The target is a nuclear transport factor 2 family protein from Sporichthya.

Target sequence: MSEKVRADITEALHRYCRGIDRMDADLIRSVYHSDGYDDHGDVFRGSVEDYITWVLNVLAERFDSTMHTLTNITIEQDGGVAHVESYLIAYHVTKGGGSLKVFGARYVDRFEDRPGAGWRIAHRTLVSEWQTEQTGFVATPPGTAPAARDRTDPSYRRD

Starting minibinder: MSKYEKAYRKIMKEFRKYLKKKGKLGKVSSVEYSKDLMNFMDDELEKSTDPLLKEVLFFLFLI

Backbone model:
């Protein structure tokens, strides 16, 4: 596997996390092939466009903020196909800031390299490992640049 | 099978019965299915005083 292929797939994985955490539909869409499939288990299985619709509705309705972090990325390339596993720890602040929910999970992905699109997800399976909930944390401390789940977030600035 | 997993499977079975009774089982988009599931679970969470069921349903929406 070339370093470019590894870098392209890794960047796509991180771009997905940014897209989810910033609620940026275009970023999320950019990580999947247009005919891609997302399997989040019983709560959602379907096309990329349906997934984007569903996940953004859930994020808007139930959570004030999220942070998706990936580690332990392994990539097994076979020509124009790559089997990719990544470990996820995702943090979800419930709406109103009442609790912090933490997911331990894995993404099991089939990436495909396609003309004009490059390496993108063709099929994603979420595999849950554990989950927990905490109270007694401090939601959104004051005094720093405000986070936003839209284009006003500082990460979109190109001064 | 854990008590947690048994409780989850029971509530999912009730949801599928609910959809079948409404004529919707296997007949709706993924988005509509997921919306119906979440609404069903919200209703069950509101009705229940069972701590195990509350734990199961509460964590379901952390995805």
């Amino acid at each position: 596997m070339s370093e470019k292929v590894r870098a392209d797939i890794t960047e796509a994985l991180h771009r997905y996390c940014r897209g989810i955490d910033r609620m940026d539909a275009d970023l999320i869409r950019s990580v999947y092939h247009s005919d891609g499939y997302d399997d989040h288990g019983d709560v959602f299985r379907g096309s990329v466009e349906d997934y984007i619709t569903w996940v953004l509705n859930v994020l808007a309705e139930r959570f004030d903020s999220t942070m998706h972090t990936l580690t332990n990325i392994t990539i097994e390339q076979d020509g124009g196909v790559a089997h990719v596993e990544s470990y996820l720890i995702a943090y979800h602040v419930t709406k109103g800031g009442g609790s912090l929910k933490v997911f331990g999970a894995r993404y099991v992905d089939r990436f495909e390299d396609r003309p004009g699109a490059g390496w993108r997800i063709a099929h994603r399976t979420l595999v849950s490992e554990w989950q927990t909930e905490q109270t007694g944390f401090v939601a959104t401390p004051p005094g720093t640049a405000p986070a936003a789940r839209d284009r006003t977030d500082p990460s979109y600035r190109r001064d | 099978m854990s008590k947690y997993e048994k409780a989850y499977r029971k509530i999912m079975k009730e949801f599928r019965k609910y959809l079948k009774k409404k004529g919707k089982l296997g007949k709706v988009s993924s988005v509509e299915y997921s919306k119906d599931l979440m609404n069903f679970m919200d209703d069950e969470l509101e009705k229940s005083t069972d701590p195990l069921l509350k734990e199961v349903l509460f964590f379901l929406f952390l995805i």

None of these binders has been made or assayed, so all structures and effects on binding are predictions.

## Mutant 1

S30P+F61W replaces binder Ser30, which touches target Phe44 and hydrogen-bonds to the Arg45 backbone, and binder Phe61, which rests against target Arg62. Predicted affinity rises, and this becomes the working design. In helix 2, Pro30 gives up the hydrogen bond and lies against target Phe44 and Gly46, while binder Trp61 meets target Val43. Either ring may improve the nonpolar fit.

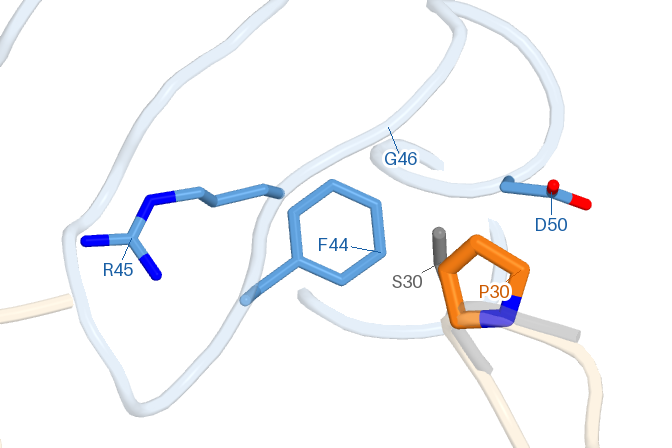
S30P, with the old side chain gray, the new one orange, and target Phe44, Arg45, Gly46 and Asp50 blue. These views use one predicted model apiece and draw its polar contacts as dashes; the text follows the consensus of the predictions, so the two can differ.

## Mutant 2

In S2T+F58S+I63V, binder Ser2 has no stable contact and Phe58 meets target Lys101 and Glu133. The binder's terminal Ile63 sits in a pocket lined by target Trp54, Val55, Val58, Leu59, Phe63 and His92. The result is a predicted gain, and all three substitutions carry forward. Ser58 hydrogen-bonds to target Lys101, and Val63 adds a backbone bond to target His68 alongside that to His92. The smaller valine may let the terminus seat better, though its effect is not isolated.

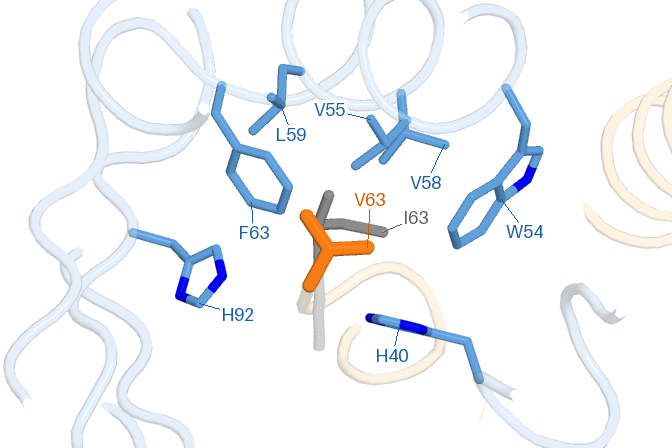
I63V among target Trp54, Val55, Val58, Leu59 and His92.

## Mutant 3

A7K+D43K+E55K+L62F puts lysines at three binder positions without stable contacts and replaces Leu62, which touches target Phe63, His92, Lys101 and Phe103. This is a better predicted binder and becomes the working design. Phe62 reaches across the target's sheet to Leu88, Ala105 and Leu126, retaining His92 and Phe103. An aromatic ring suits that largely hydrophobic surface, but the added positive charge could also explain the gain.

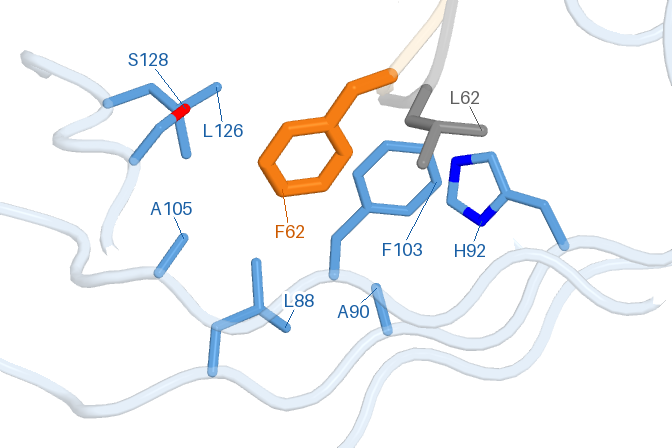
L62F beside target Leu88, His92, Phe103, Ala105 and Leu126.

## Mutant 4

Y33W+D42R+S58T alters binder Tyr33, hydrogen-bonded to the backbone of target Asp42; the binder's own Asp42, salt-bridged to target Arg62; and Ser58, bonded to target Lys101. Predicted affinity falls sharply. Trp33 and Thr58 still bond to their partners, but Arg42 finds none. Replacing the salt bridge with a like charge is the likeliest cause.

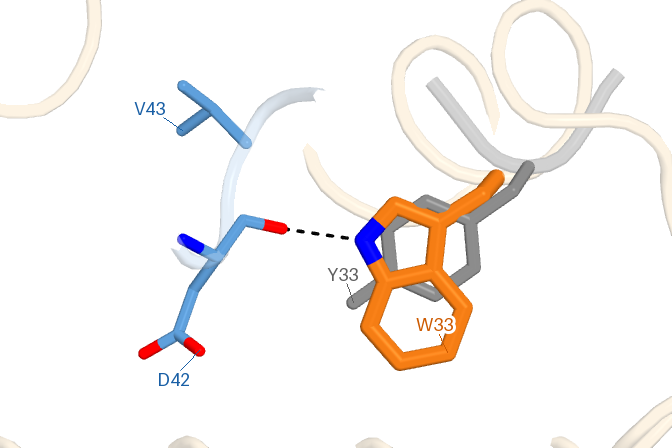
Y33W next to target Asp42 and Val43.

## Mutant 5

Y33F+M38L+S58E+F59Y changes the binder's hydrogen-bonding Tyr33 and Ser58, Met38 against target Arg62, and Phe59, which spans target Lys101, Phe103 and Gln131 through Glu133. A large predicted loss follows. Phe33 lacks the bonding hydroxyl, and Glu58 brings negative charge near target Glu133. Tyr59 bonds to target Gln131 and Glu133 but leaves Lys101 and Phe103. The new bonds apparently cannot offset the other changes.

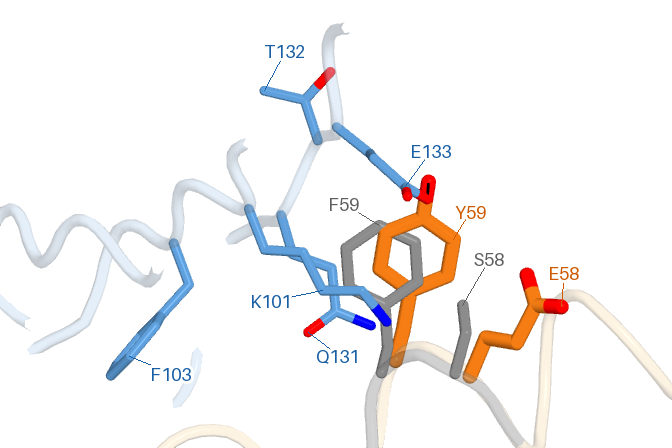
F59Y+S58E with target Lys101, Phe103, Gln131, Thr132 and Glu133.

## Mutant 6

P30Y+V31S+F62L replaces binder Pro30, lying along target Phe44 through Gly46; Val31, against target Asp50 and Thr53; and Phe62 on the target's sheet. The combination is predicted to diminish binding greatly. Tyr30 loses target Gly46, Ser31 trades its packing for a hydrogen bond to target Asp50, and Leu62 withdraws from target Leu88, Ala105 and Leu126. A poorer fit at the start of helix 2 may contribute.

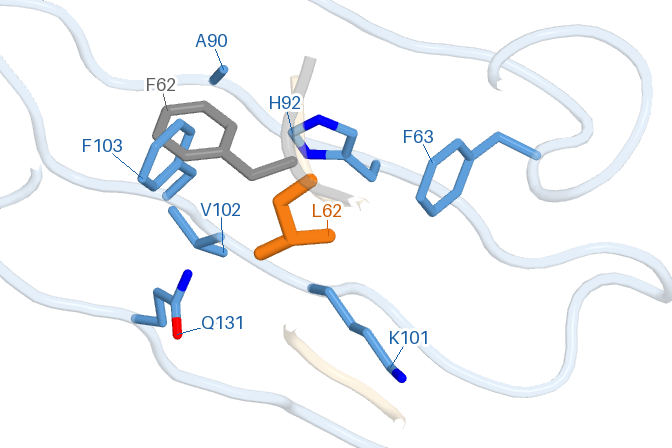
F62L with target Phe63, His92, Lys101, Phe103 and Gln131.

## Mutant 7

Y8F+M38A+F59L+V63T involves binder Tyr8, hydrogen-bonded to target Asp42, along with Met38 at target Arg62, Phe59 on the target's strands and Val63 in the pocket. The mutant is a far poorer predicted binder. Phe8 loses the bond, Ala38 hardly reaches its partner, and binder Leu59 keeps only target Gln131. Thr63 gains bonds to the target's histidines, but these seem insufficient to repay the lost packing.

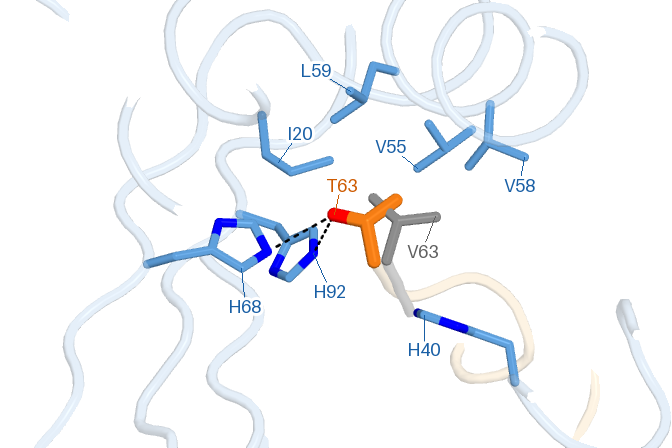
V63T among target His40, Val55, Val58, Leu59, His68 and His92.

## Mutant 8

K35D+F62L changes binder Lys35, which has no stable partner, and the sheet-facing Phe62. Predicted affinity falls. Asp35 only grazes target Asn57, and Leu62 again shifts toward target Phe63 and Lys101. Either the charge reversal or the altered packing could be responsible.

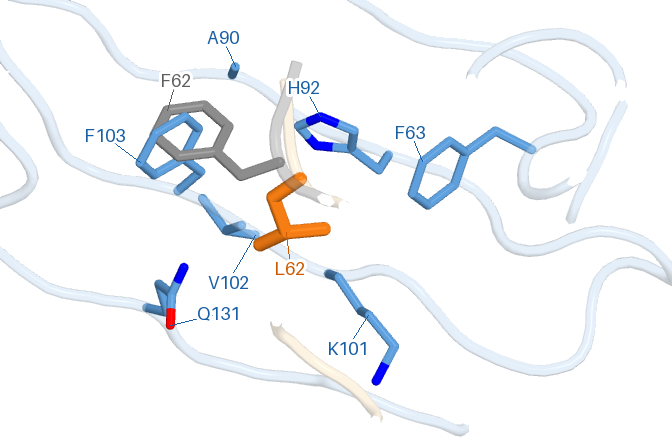
F62L near target Phe63, His92, Lys101 and Phe103.

## Mutant 9

P30I+L37S+L60Q replaces binder Pro30 on the target's Phe44 strand, Leu37 against target Val43, and Leu60, which just brushes that valine. The predicted loss is large. Ile30 moves to target Asp50, Thr53 and Trp54, binder Val31 loses its contacts, Ser37 has no stable partner, and Gln60 stays marginal. Helix 2 appears to shift without its proline and leucine anchors.

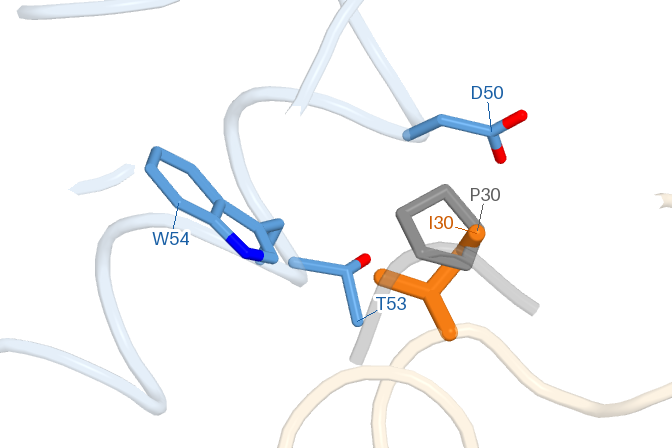
P30I, with the old binder overlaid on the new pose, beside target Asp50, Thr53 and Trp54.

## Mutant 10

E14K+F62L alters binder Glu14, without stable contacts in helix 1, and Phe62 on the target's sheet. Predicted affinity is essentially unchanged, and the working design stays. Lys14 finds no partner, while Leu62 makes the same contacts as in mutants 6 and 8. Unless the lysine masks a cost, leucine is tolerated here, which points to the accompanying substitutions in those earlier losses.

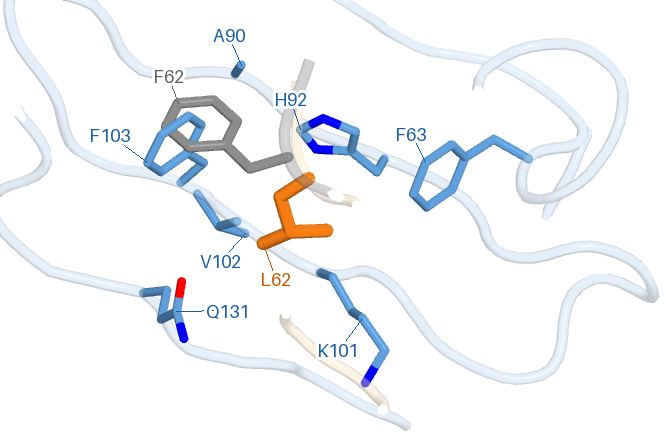
F62L alongside target Phe63, His92, Phe103 and Gln131.

## Mutant 11

D42G+F59L replaces the binder's salt-bridge partner for target Arg62 and its ring spanning target Lys101, Phe103 and Gln131 through Glu133. Together they are predicted to diminish binding severely. Gly42 makes no stable contact, and binder Leu59 holds only target Gln131. Both losses plausibly matter, and glycine may also loosen helix 2.

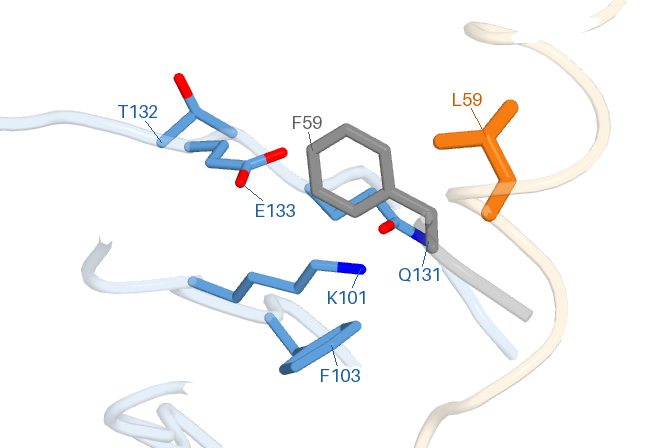
F59L with target Lys101, Phe103, Gln131, Thr132 and Glu133.

## Mutant 12

F59V+F62M+V63K changes both binder phenylalanines on the target's strands and the valine in its pocket. Predicted affinity drops steeply. Val59 touches only target Gln131, Met62 moves toward target Val55 and Val58, and Lys63 turns to target Phe103, Leu126 and Ser128. The rearrangement suggests that a long, charged side chain cannot take valine's hydrophobic site.

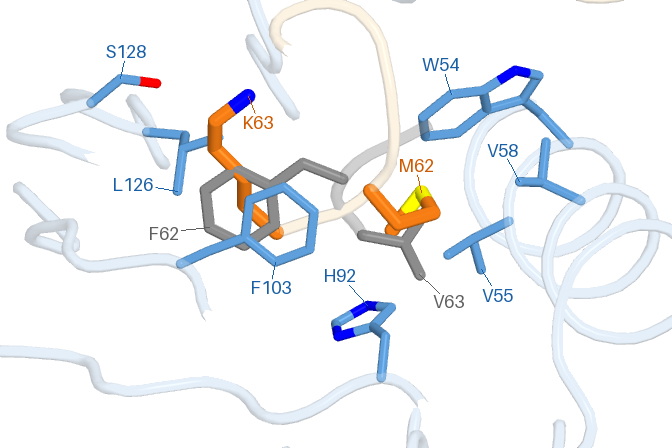
V63K+F62M among target Val55, Val58, His92, Phe103, Leu126 and Ser128.

## Mutant 13

Y33S+L37V+S58V+V63D replaces binder Tyr33, Leu37 and Ser58, which meet target Asp42, Val43 and Lys101 respectively, plus Val63 in the pocket. This is a much poorer predicted binder. It has no reliable placement on the target, so contacts cannot explain the result. The cost of burying aspartate is one possibility.

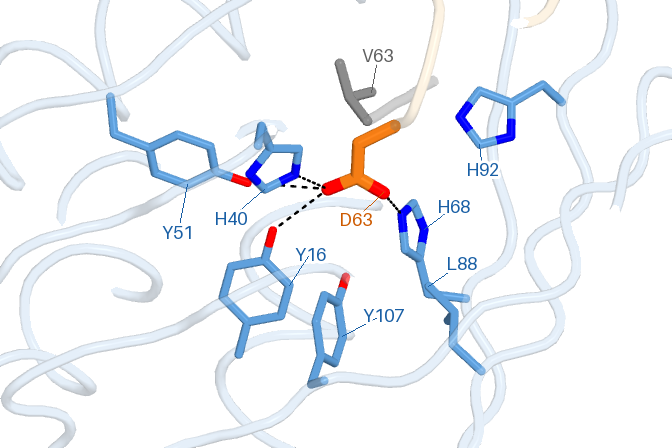
V63D with target Tyr16, His40, His68, His92 and Tyr107.

## Mutant 14

M12Y+P30W+S58E alters binder Met12 against target Asp42, Pro30 along target Phe44 through Gly46, and Ser58 at target Lys101. The outcome is a large predicted loss. Tyr12 keeps its partner, Trp30 bonds to the target's Arg45 backbone but leaves Gly46, and Glu58 scarcely meets the lysine. Binder Tyr33 also loses its hydrogen bond, perhaps because the bulky tryptophan nudges helix 2.

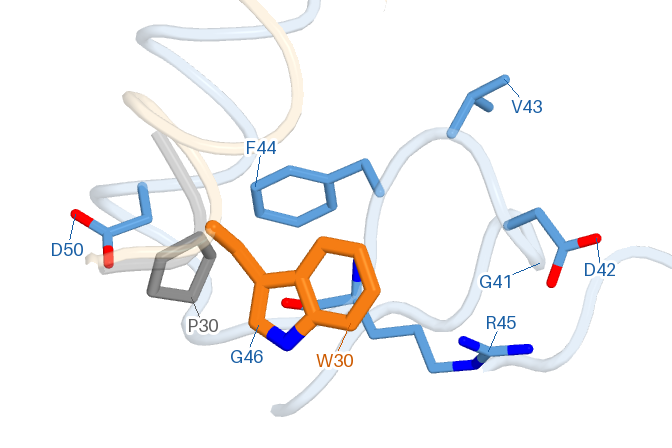
P30W beside target Phe44, Arg45 and Gly46.

## Mutant 15

S34V+L37V+V63M replaces binder Ser34, which touches target Trp54 and bonds to the Val43 backbone, along with Leu37 at that valine and Val63 in the pocket. Predicted affinity falls a long way. Val37 and Met63 preserve their contacts, but Val34 cannot make serine's bond, and binder Pro30 slips off target Phe44 and Arg45. The small hydroxyl probably helps hold helix 2 in position.

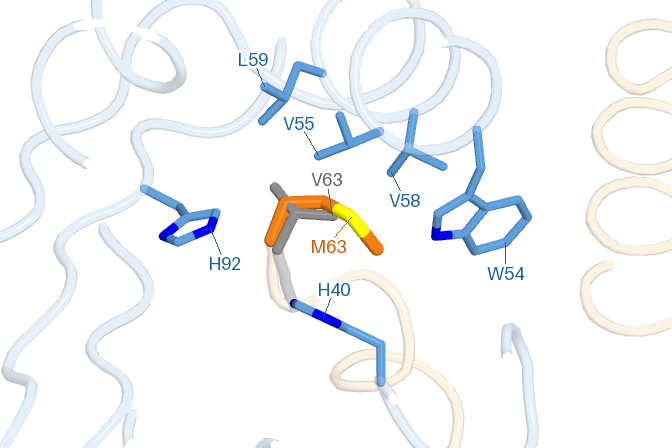
V63M among target Trp54, Val55, Val58, Leu59 and His92.

## Mutant 16

P30R+F62V changes the binder's proline on the target's Phe44 strand and its phenylalanine on the sheet. Binding is predicted to diminish greatly. Arg30 exchanges packing for a bond to the backbone of target Arg45, and Val62 reaches only target Phe103. Reduced nonpolar contact at either site could account for this.

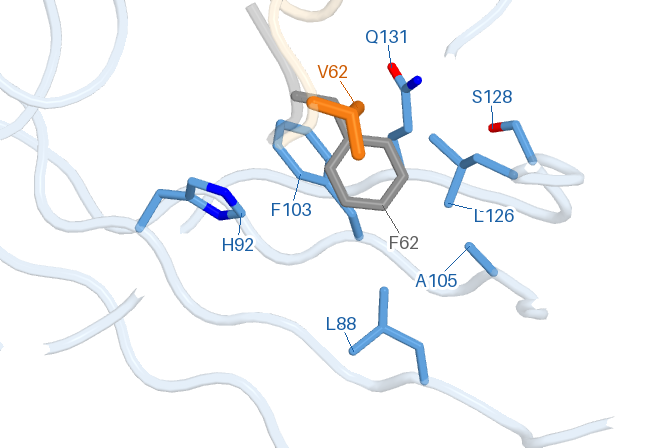
F62V with target Leu88, His92, Phe103, Ala105 and Leu126.

## Mutant 17

Y4F+F59L replaces binder Tyr4, hydrogen-bonded to target Gln131, and Phe59, spread over the neighboring target strands. The pair gives a poorer predicted binder. Phe4 has no stable contact, binder Leu59 retains only target Gln131, and binder Phe62 loses target Leu88, His92 and Ala105. The missing hydroxyl and reduced packing may both contribute.

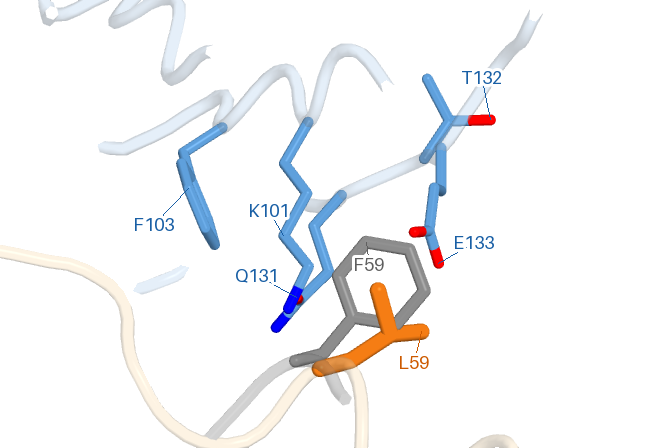
F59L near target Lys101, Phe103, Gln131 and Glu133.

## What the predictions favor

Mutant 3 is the best design overall, carrying S2T+A7K+S30P+D43K+E55K+F58S+F61W+L62F+I63V. It is a far better predicted binder than the start, with a confidently modelled interface.

Final sequence: MTKYEKKYRKIMKEFRKYLKKKGKLGKVSPVEYSKDLMNFMDKELEKSTDPLLKKVLSFLWFV

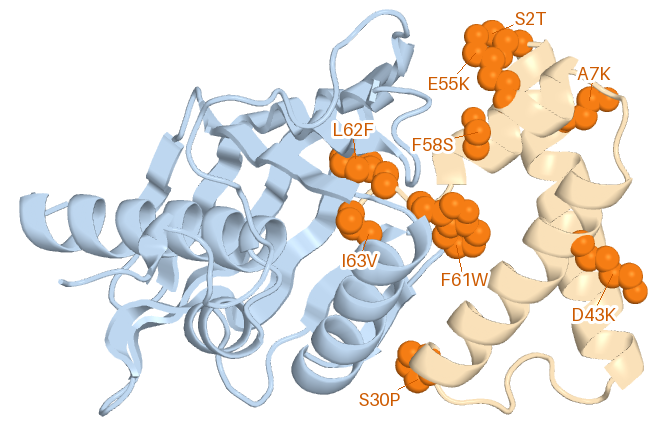
The final complex, with the target pale blue, the binder pale orange, and side chains that differ from the start as orange spheres.

The predictions favor a hydrophobic binder C-terminus: compact Val63 in the pocket, with its backbone bonded to target His68 and His92, phenylalanine or leucine at position 62, and Phe59 across the target's strands. Nearby, they favor binder Trp61 against target Arg62 and Phe63, and small, polar Ser58 at target Lys101.

Along helix 2, the favored arrangement has Pro30 on the target's Phe44 strand, nonpolar Val31, Leu37 and Met38, hydrogen bonds from Tyr33 and Ser34 to the target backbone, and binder Asp42 paired with target Arg62. In helix 1, Tyr4 and Tyr8 offer hydroxyls to target Gln131 and Asp42.

Predicted losses accompany charge at binder position 63, glutamate at 58, smaller aliphatic residues at 59, bulkier replacements for Pro30, and removal of the salt bridge or the Ser34 hydroxyl. Because every mutant combines substitutions, these preferences remain inferences.